The nanobody covered a surface of a DUF3168 domain-containing protein from Rhizobiaceae made up of part of a helix, the long loop that follows it, and a few neighbouring residues. All structures and changes in binding described here came from computation, not from experiment.

Target: MTLTPSLDLQDMIYRRLISDETITWPVFDRSPDNQPTSPVGYIEFGPEDIQEDDDECITGTNHQFQVDLYRNQDGMADLKQQMGLVKQSLHNYPGELTDNALHSIRYIRSTVVKEPDGINYHGVVQFEALVESDIS

Starting nanobody: QVQLVESGGGLVQAEGSLRLSCLVSGDIFEYNPLGWYRQAPGKQREFVARIARDGYTKYADSVRGRFTISKDNSKKTLYLQMGSLQPEDTAVYYCRLLGVDDYWGQGTQVTVSS

The predicted pose of the binder on its target:
Amino acid sequence: MTLTPSLDLQDMIYRRLISDETITWPVFDRSPDNQPTSPVGYIEFGPEDIQEDDDECITGTNHQFQVDLYRNQDGMADLKQQMGLVKQSLHNYPGELTDNALHSIRYIRSTVVKEPDGINYHGVVQFEALVESDIS
Amino acid sequence: QVQLVESGGGLVQAEGSLRLSCLVSGDIFEYNPLGWYRQAPGKQREFVARIARDGYTKYADSVRGRFTISKDNSKKTLYLQMGSLQPEDTAVYYCRLLGVDDYWGQGTQVTVSS
């Protein structure tokens, strides 16, 4: 089965994050409804915005995606550290996709938001990836 | 409370096999990445193998093809199957549960004689 650019990209990012020794928090690719109560921090894929980015010779897509980090206790320093490590892990990472070609992946920005309960923090690390479709 | 208890170490001849186990107390076993590390005398602790929540594995180059990491969520046990053992594999082997807080076992000795 040929992977779409979005899925191919997400699979590569997932494998990069779980194989990077500096990334120690559990990484979820959107699966179980239950969230662990311990550990109190985890990483998850957030929303993705995809736009066509064709030029004269290349069929491609521009993927603006984000990696979400959640810290459930009063651990903003730990959250910021892990966000920085996620940035380092993915910025300009020369990854290979399965059925498509990764042209580039670059960091855009980070944001930390305190959730309404006043205890939990949500970190967002945003990236842009240019993906060339292997095909016609 | 999270505790890790390794077992299965011992003395083995070169080219032999051993299976290490790590029993993890706590309900975070299933979700967190788990790993094996080792420390030979006079050396720094080094990475051996890691397994993610969904079963994705990574190995150090020195053990790829000879060692297999696995886990059993129902028994909350992490395993390391070690084959084709060589004297340079002699070390104390530690299991690790990764996350916001790191948890380590106390280690189990593996000694490979020539």

Residues are numbered sequentially along each chain, without an antibody numbering scheme. Each design was made from, and compared with, the best one so far, called the template.

## Tyr56 to isoleucine

Y56I, in CDR2, gave a poorer predicted binder. The tyrosine had lain against Arg15, Ile18 and Ser19 on the target's helix, and the variant could not be placed reliably. A shorter, branched side chain may cover that surface less well than a flat ring.

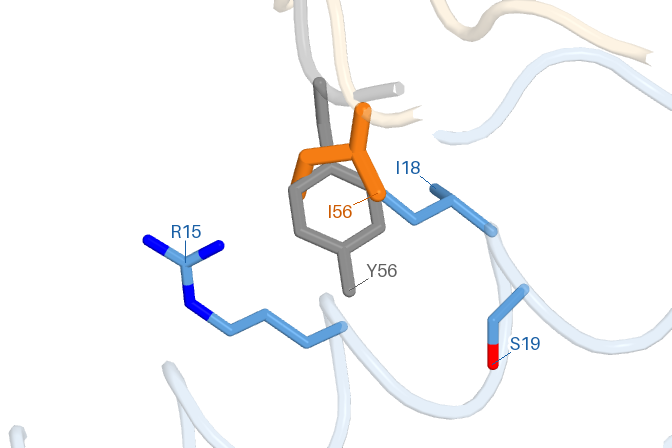
Y56I beside target Arg15, Ile18 and Ser19, with the old side chain in gray, the new one in orange and target residues in blue. Here and below, any dashes link polar atoms that lie close in one sampled model; the discussion ignores those that don't recur across predictions.

## Asp54 to glycine

With D54G, also in CDR2, the modelled interaction got weaker. The aspartate had touched and hydrogen-bonded to the target's Tyr14. No dependable pose emerged, but glycine has no side chain to make that bond, a plausible reason for the loss.

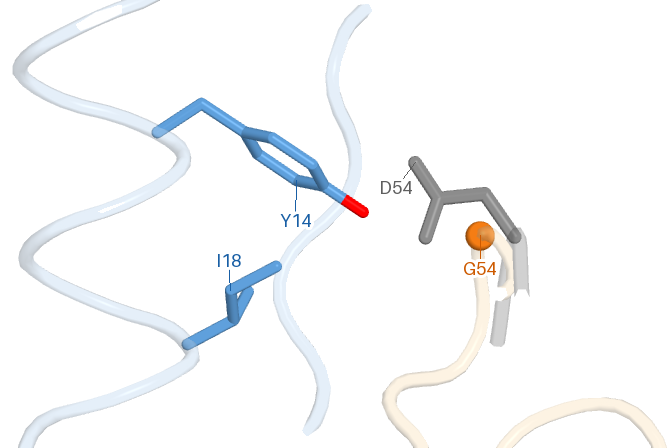
D54G laid onto the template's pose, near target Tyr14 and Ile18.

## Asn32 to threonine

The modelled interface deteriorated with N32T in CDR1. Asparagine had rested against the target's Pro26, while threonine's position remained uncertain. Branching next to the backbone may have disturbed the binder's loop.

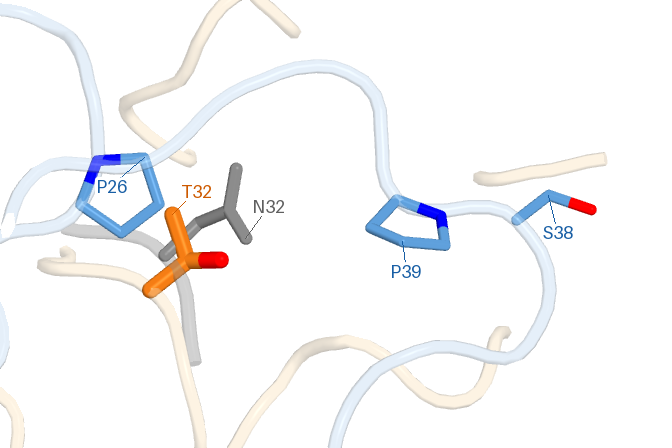
N32T with target Pro26, Ser38 and Pro39.

## Val100 to isoleucine

V100I made the nanobody a poorer predicted binder. This CDR3 valine had nestled among the target's Trp25, Val40, Gly41 and Arg71. The variant had no trustworthy pose, perhaps because the niche lacked room for even one more carbon.

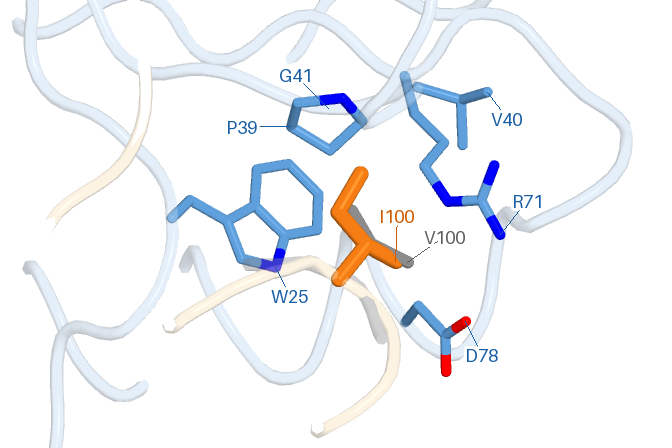
V100I laid onto the template's pose, among target Trp25, Val40, Gly41 and Arg71.

## Leu98 to phenylalanine

L98F, another CDR3 replacement, weakened the modelled interaction. Leucine had leaned on the target's Thr24, where a rigid ring may be harder to accommodate, although the model was too uncertain to show this.

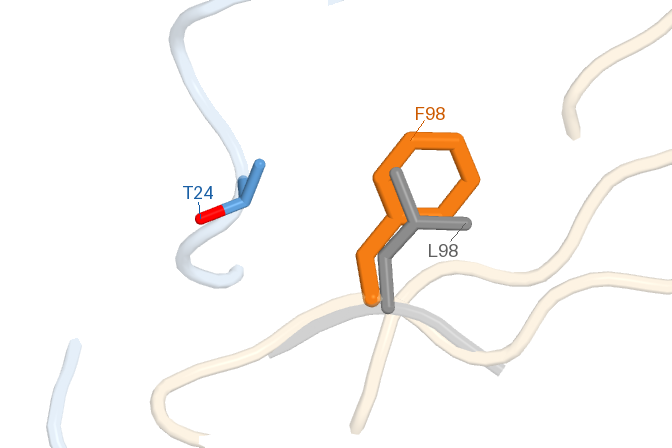
L98F next to target Thr24.

## Tyr31 to tryptophan

Y31W, in CDR1, gave a better predicted binder. Tyrosine had contacted the target's Phe28 and Pro36; tryptophan kept both and also reached Pro32, Asn34 and Gln35. Its broader ring system probably covered more of this proline-rich loop. The design became the template.

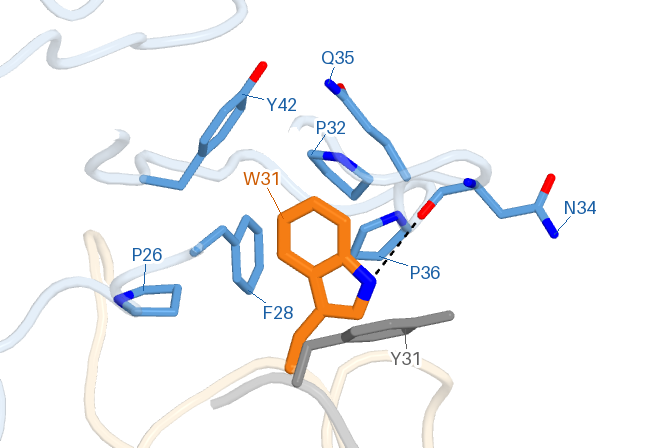
Y31W with target Phe28, Pro32, Asn34, Gln35 and Pro36.

## Arg50 to threonine

R50T produced a far poorer predicted binder. The CDR2 arginine had hydrogen-bonded to the target's backbone at Asp20 and Ile23. Threonine is probably too short to reach those carbonyls, and the variant found no convincing pose.

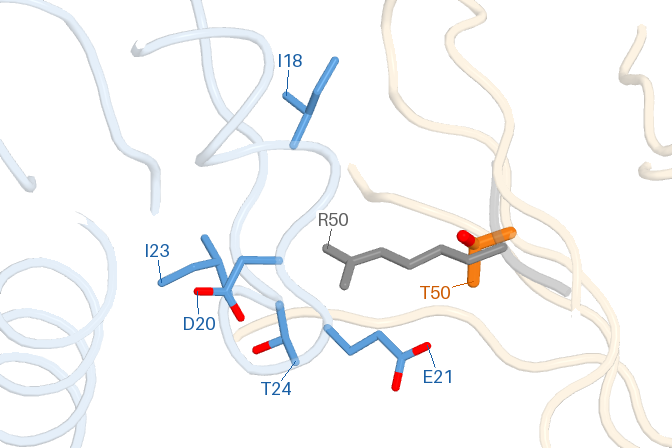
R50T near target Ile18, Asp20, Glu21 and Ile23.

## Gly99 to leucine

The modelled interface deteriorated sharply with G99L in CDR3. Glycine had formed a backbone-to-backbone hydrogen bond with the target's Thr24. Such a close approach leaves little space, so leucine may have forced the chains apart, though its placement was unresolved.

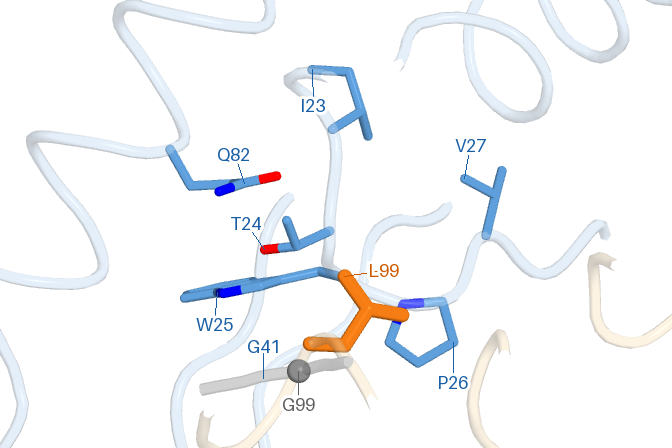
G99L laid onto the template's pose, near target Thr24, Trp25 and Pro26.

## Arg53 to tyrosine

R53Y, in CDR2, strengthened the modelled interaction. Arginine had formed a salt bridge with the target's Asp29 in the starting design, but in the template it only touched Phe28. Tyrosine kept that contact and hydrogen-bonded to Asp29, suggesting that a ring with a polar tip suited this pair. The replacement was carried forward, even though the binder's Trp31 lost contact with target Asn34 and Pro36.

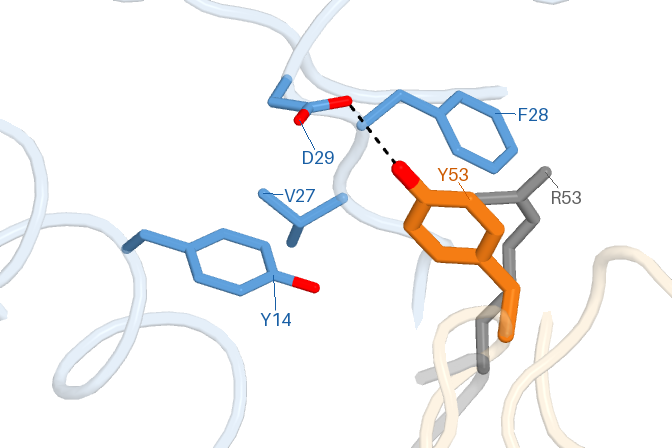
R53Y beside target Phe28 and Asp29.

## Tyr53 to glutamine

Y53Q was a poorer predicted binder than the new template. Glutamine still touched the target's Phe28 but lost the bond to Asp29, and the binder's Tyr56 slipped off target Arg15. The binder's Asp27 gained contacts with target Pro36 and Thr37, which apparently did not compensate.

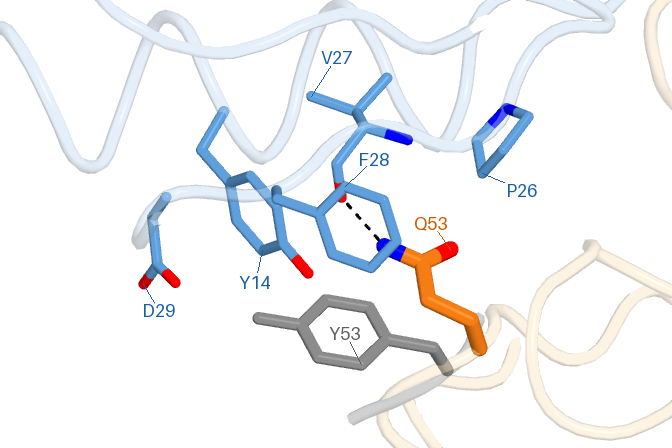
Y53Q beside target Phe28 and Asp29.

## Tyr56 to phenylalanine

Y56F left the modelled interaction about as strong as before. Both rings lay against the target's Arg15 and Ile18. Together with the isoleucine result, this suggested that the ring mattered more than its hydroxyl. The template kept tyrosine.

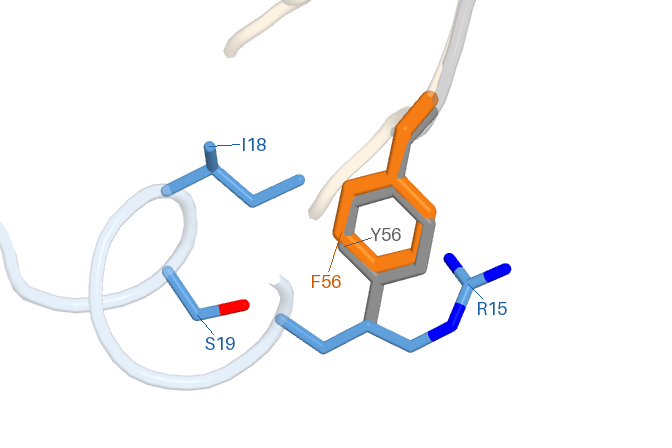
Y56F with target Arg15, Ile18 and Ser19.

## Tyr53 to lysine

With Y53K, the modelled interaction got much weaker. Tyrosine had engaged the target's Phe28 and Asp29, whereas the lysine variant could not be positioned with confidence. A positive charge near the aspartate seemed no substitute for the ring and its hydrogen bond.

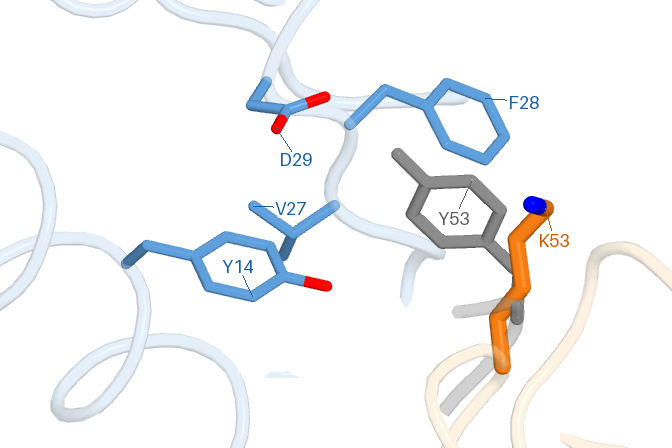
Y53K near target Phe28 and Asp29.

## Pro33 to methionine

P33M gave a much poorer predicted binder. The CDR1 proline had sat against the target's Trp25 and Pro26. With no reliable pose the cause was unclear, but long, flexible methionine may have spoiled both a close fit and the loop's shape.

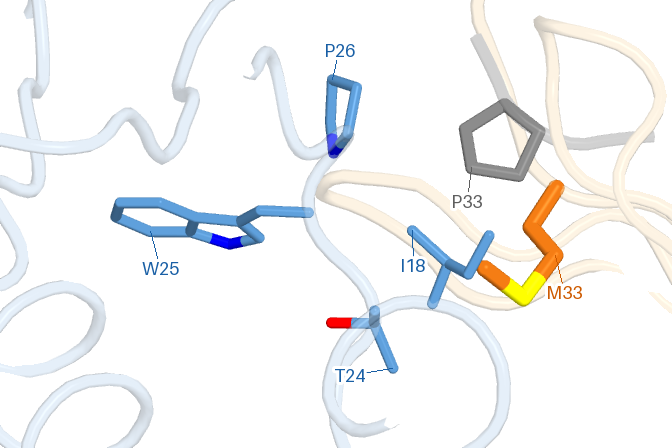
P33M near target Thr24, Trp25 and Pro26.

## Tyr53 to glutamate

Y53E made the modelled interface deteriorate greatly. Glutamate stayed against the target's Phe28, and the binder's Trp31 regained target Pro36, but the hydrogen bond to Asp29 disappeared. Repulsion from that aspartate could explain why glutamate fared worse than neutral glutamine.

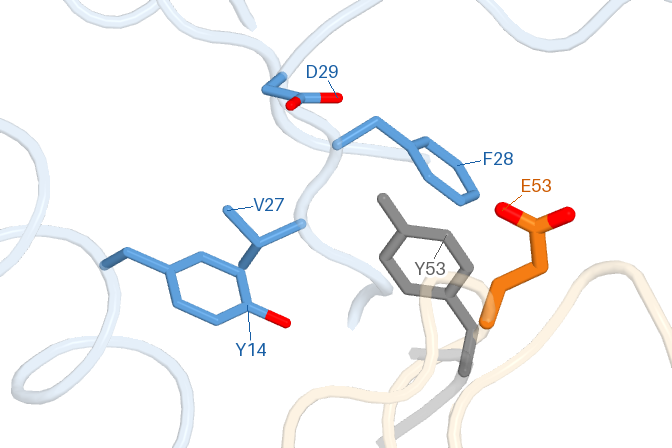
Y53E beside target Phe28 and Asp29.

## Asp27 to threonine

D27T, in CDR1, was neither a clearly better nor a clearly poorer predicted binder. Neither side chain touched the target consistently, and the binder's Val100 merely traded target Val40 for Pro39. The template stayed unchanged.

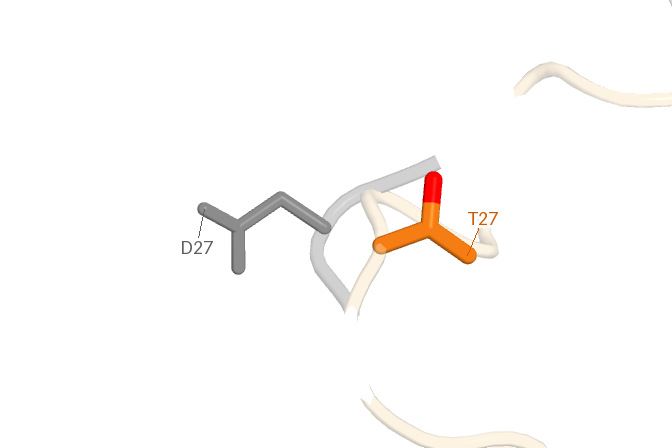
D27T, with no target residue close enough to be drawn.

## Lys58 to valine

The modelled interface improved with K58V in CDR2, and the replacement was kept. Lysine had touched the target's Ser19 and hydrogen-bonded to its backbone; valine kept only the packing. Elsewhere, the binder's Ile28 regained target Ser38 and its Trp31 regained target Pro36. The local contacts did not explain the gain, though the compact residue may have let the nanobody settle better.

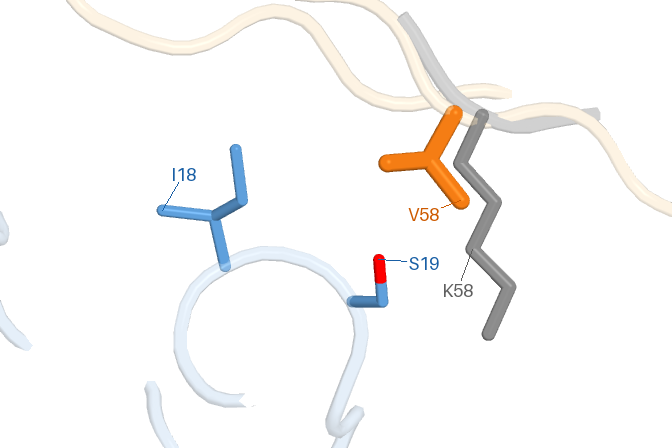
K58V with target Ile18 and Ser19.

## The resulting nanobody

The best design combined Y31W/R53Y/K58V. It was a far better predicted binder than the starting nanobody, with a moderately confident interface.

Final sequence: QVQLVESGGGLVQAEGSLRLSCLVSGDIFEWNPLGWYRQAPGKQREFVARIAYDGYTVYADSVRGRFTISKDNSKKTLYLQMGSLQPEDTAVYYCRLLGVDDYWGQGTQVTVSS

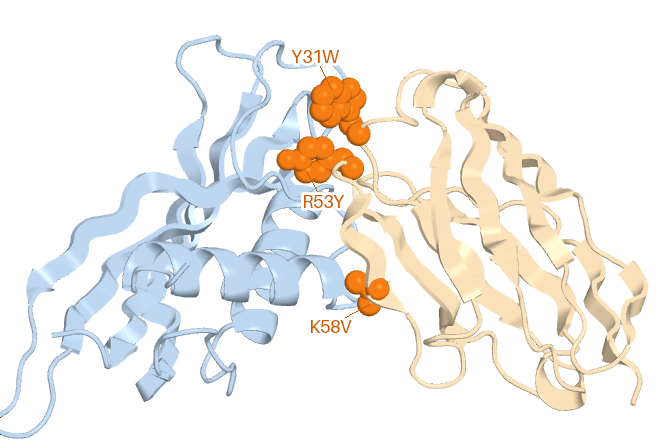
The whole final complex, with the target in pale blue, the binder in pale orange and the side chains that differ from the start as orange spheres.

On this target, the predictions favored aromatic side chains at three binder positions: tryptophan at 31 against target Phe28, Pro32 and Pro36; tyrosine at 53 against target Phe28 and Asp29; and tyrosine or phenylalanine at 56 against target Arg15 and Ile18. At binder position 58, valine was preferred to lysine over target Ser19.

They also favored keeping the binder's hydrogen-bonding anchors: Arg50 to the target's loop backbone, Gly99 to target Thr24, and Asp54 to target Tyr14, even though Asp54 ended up near the like charge of target Asp29. The binder's Asn32, Pro33, Leu98 and Val100 each outperformed the one alternative tried. The changes most clearly disfavored were shortening binder Arg50, adding bulk at binder Pro33 or Gly99, and putting lysine or glutamate in place of binder Tyr53.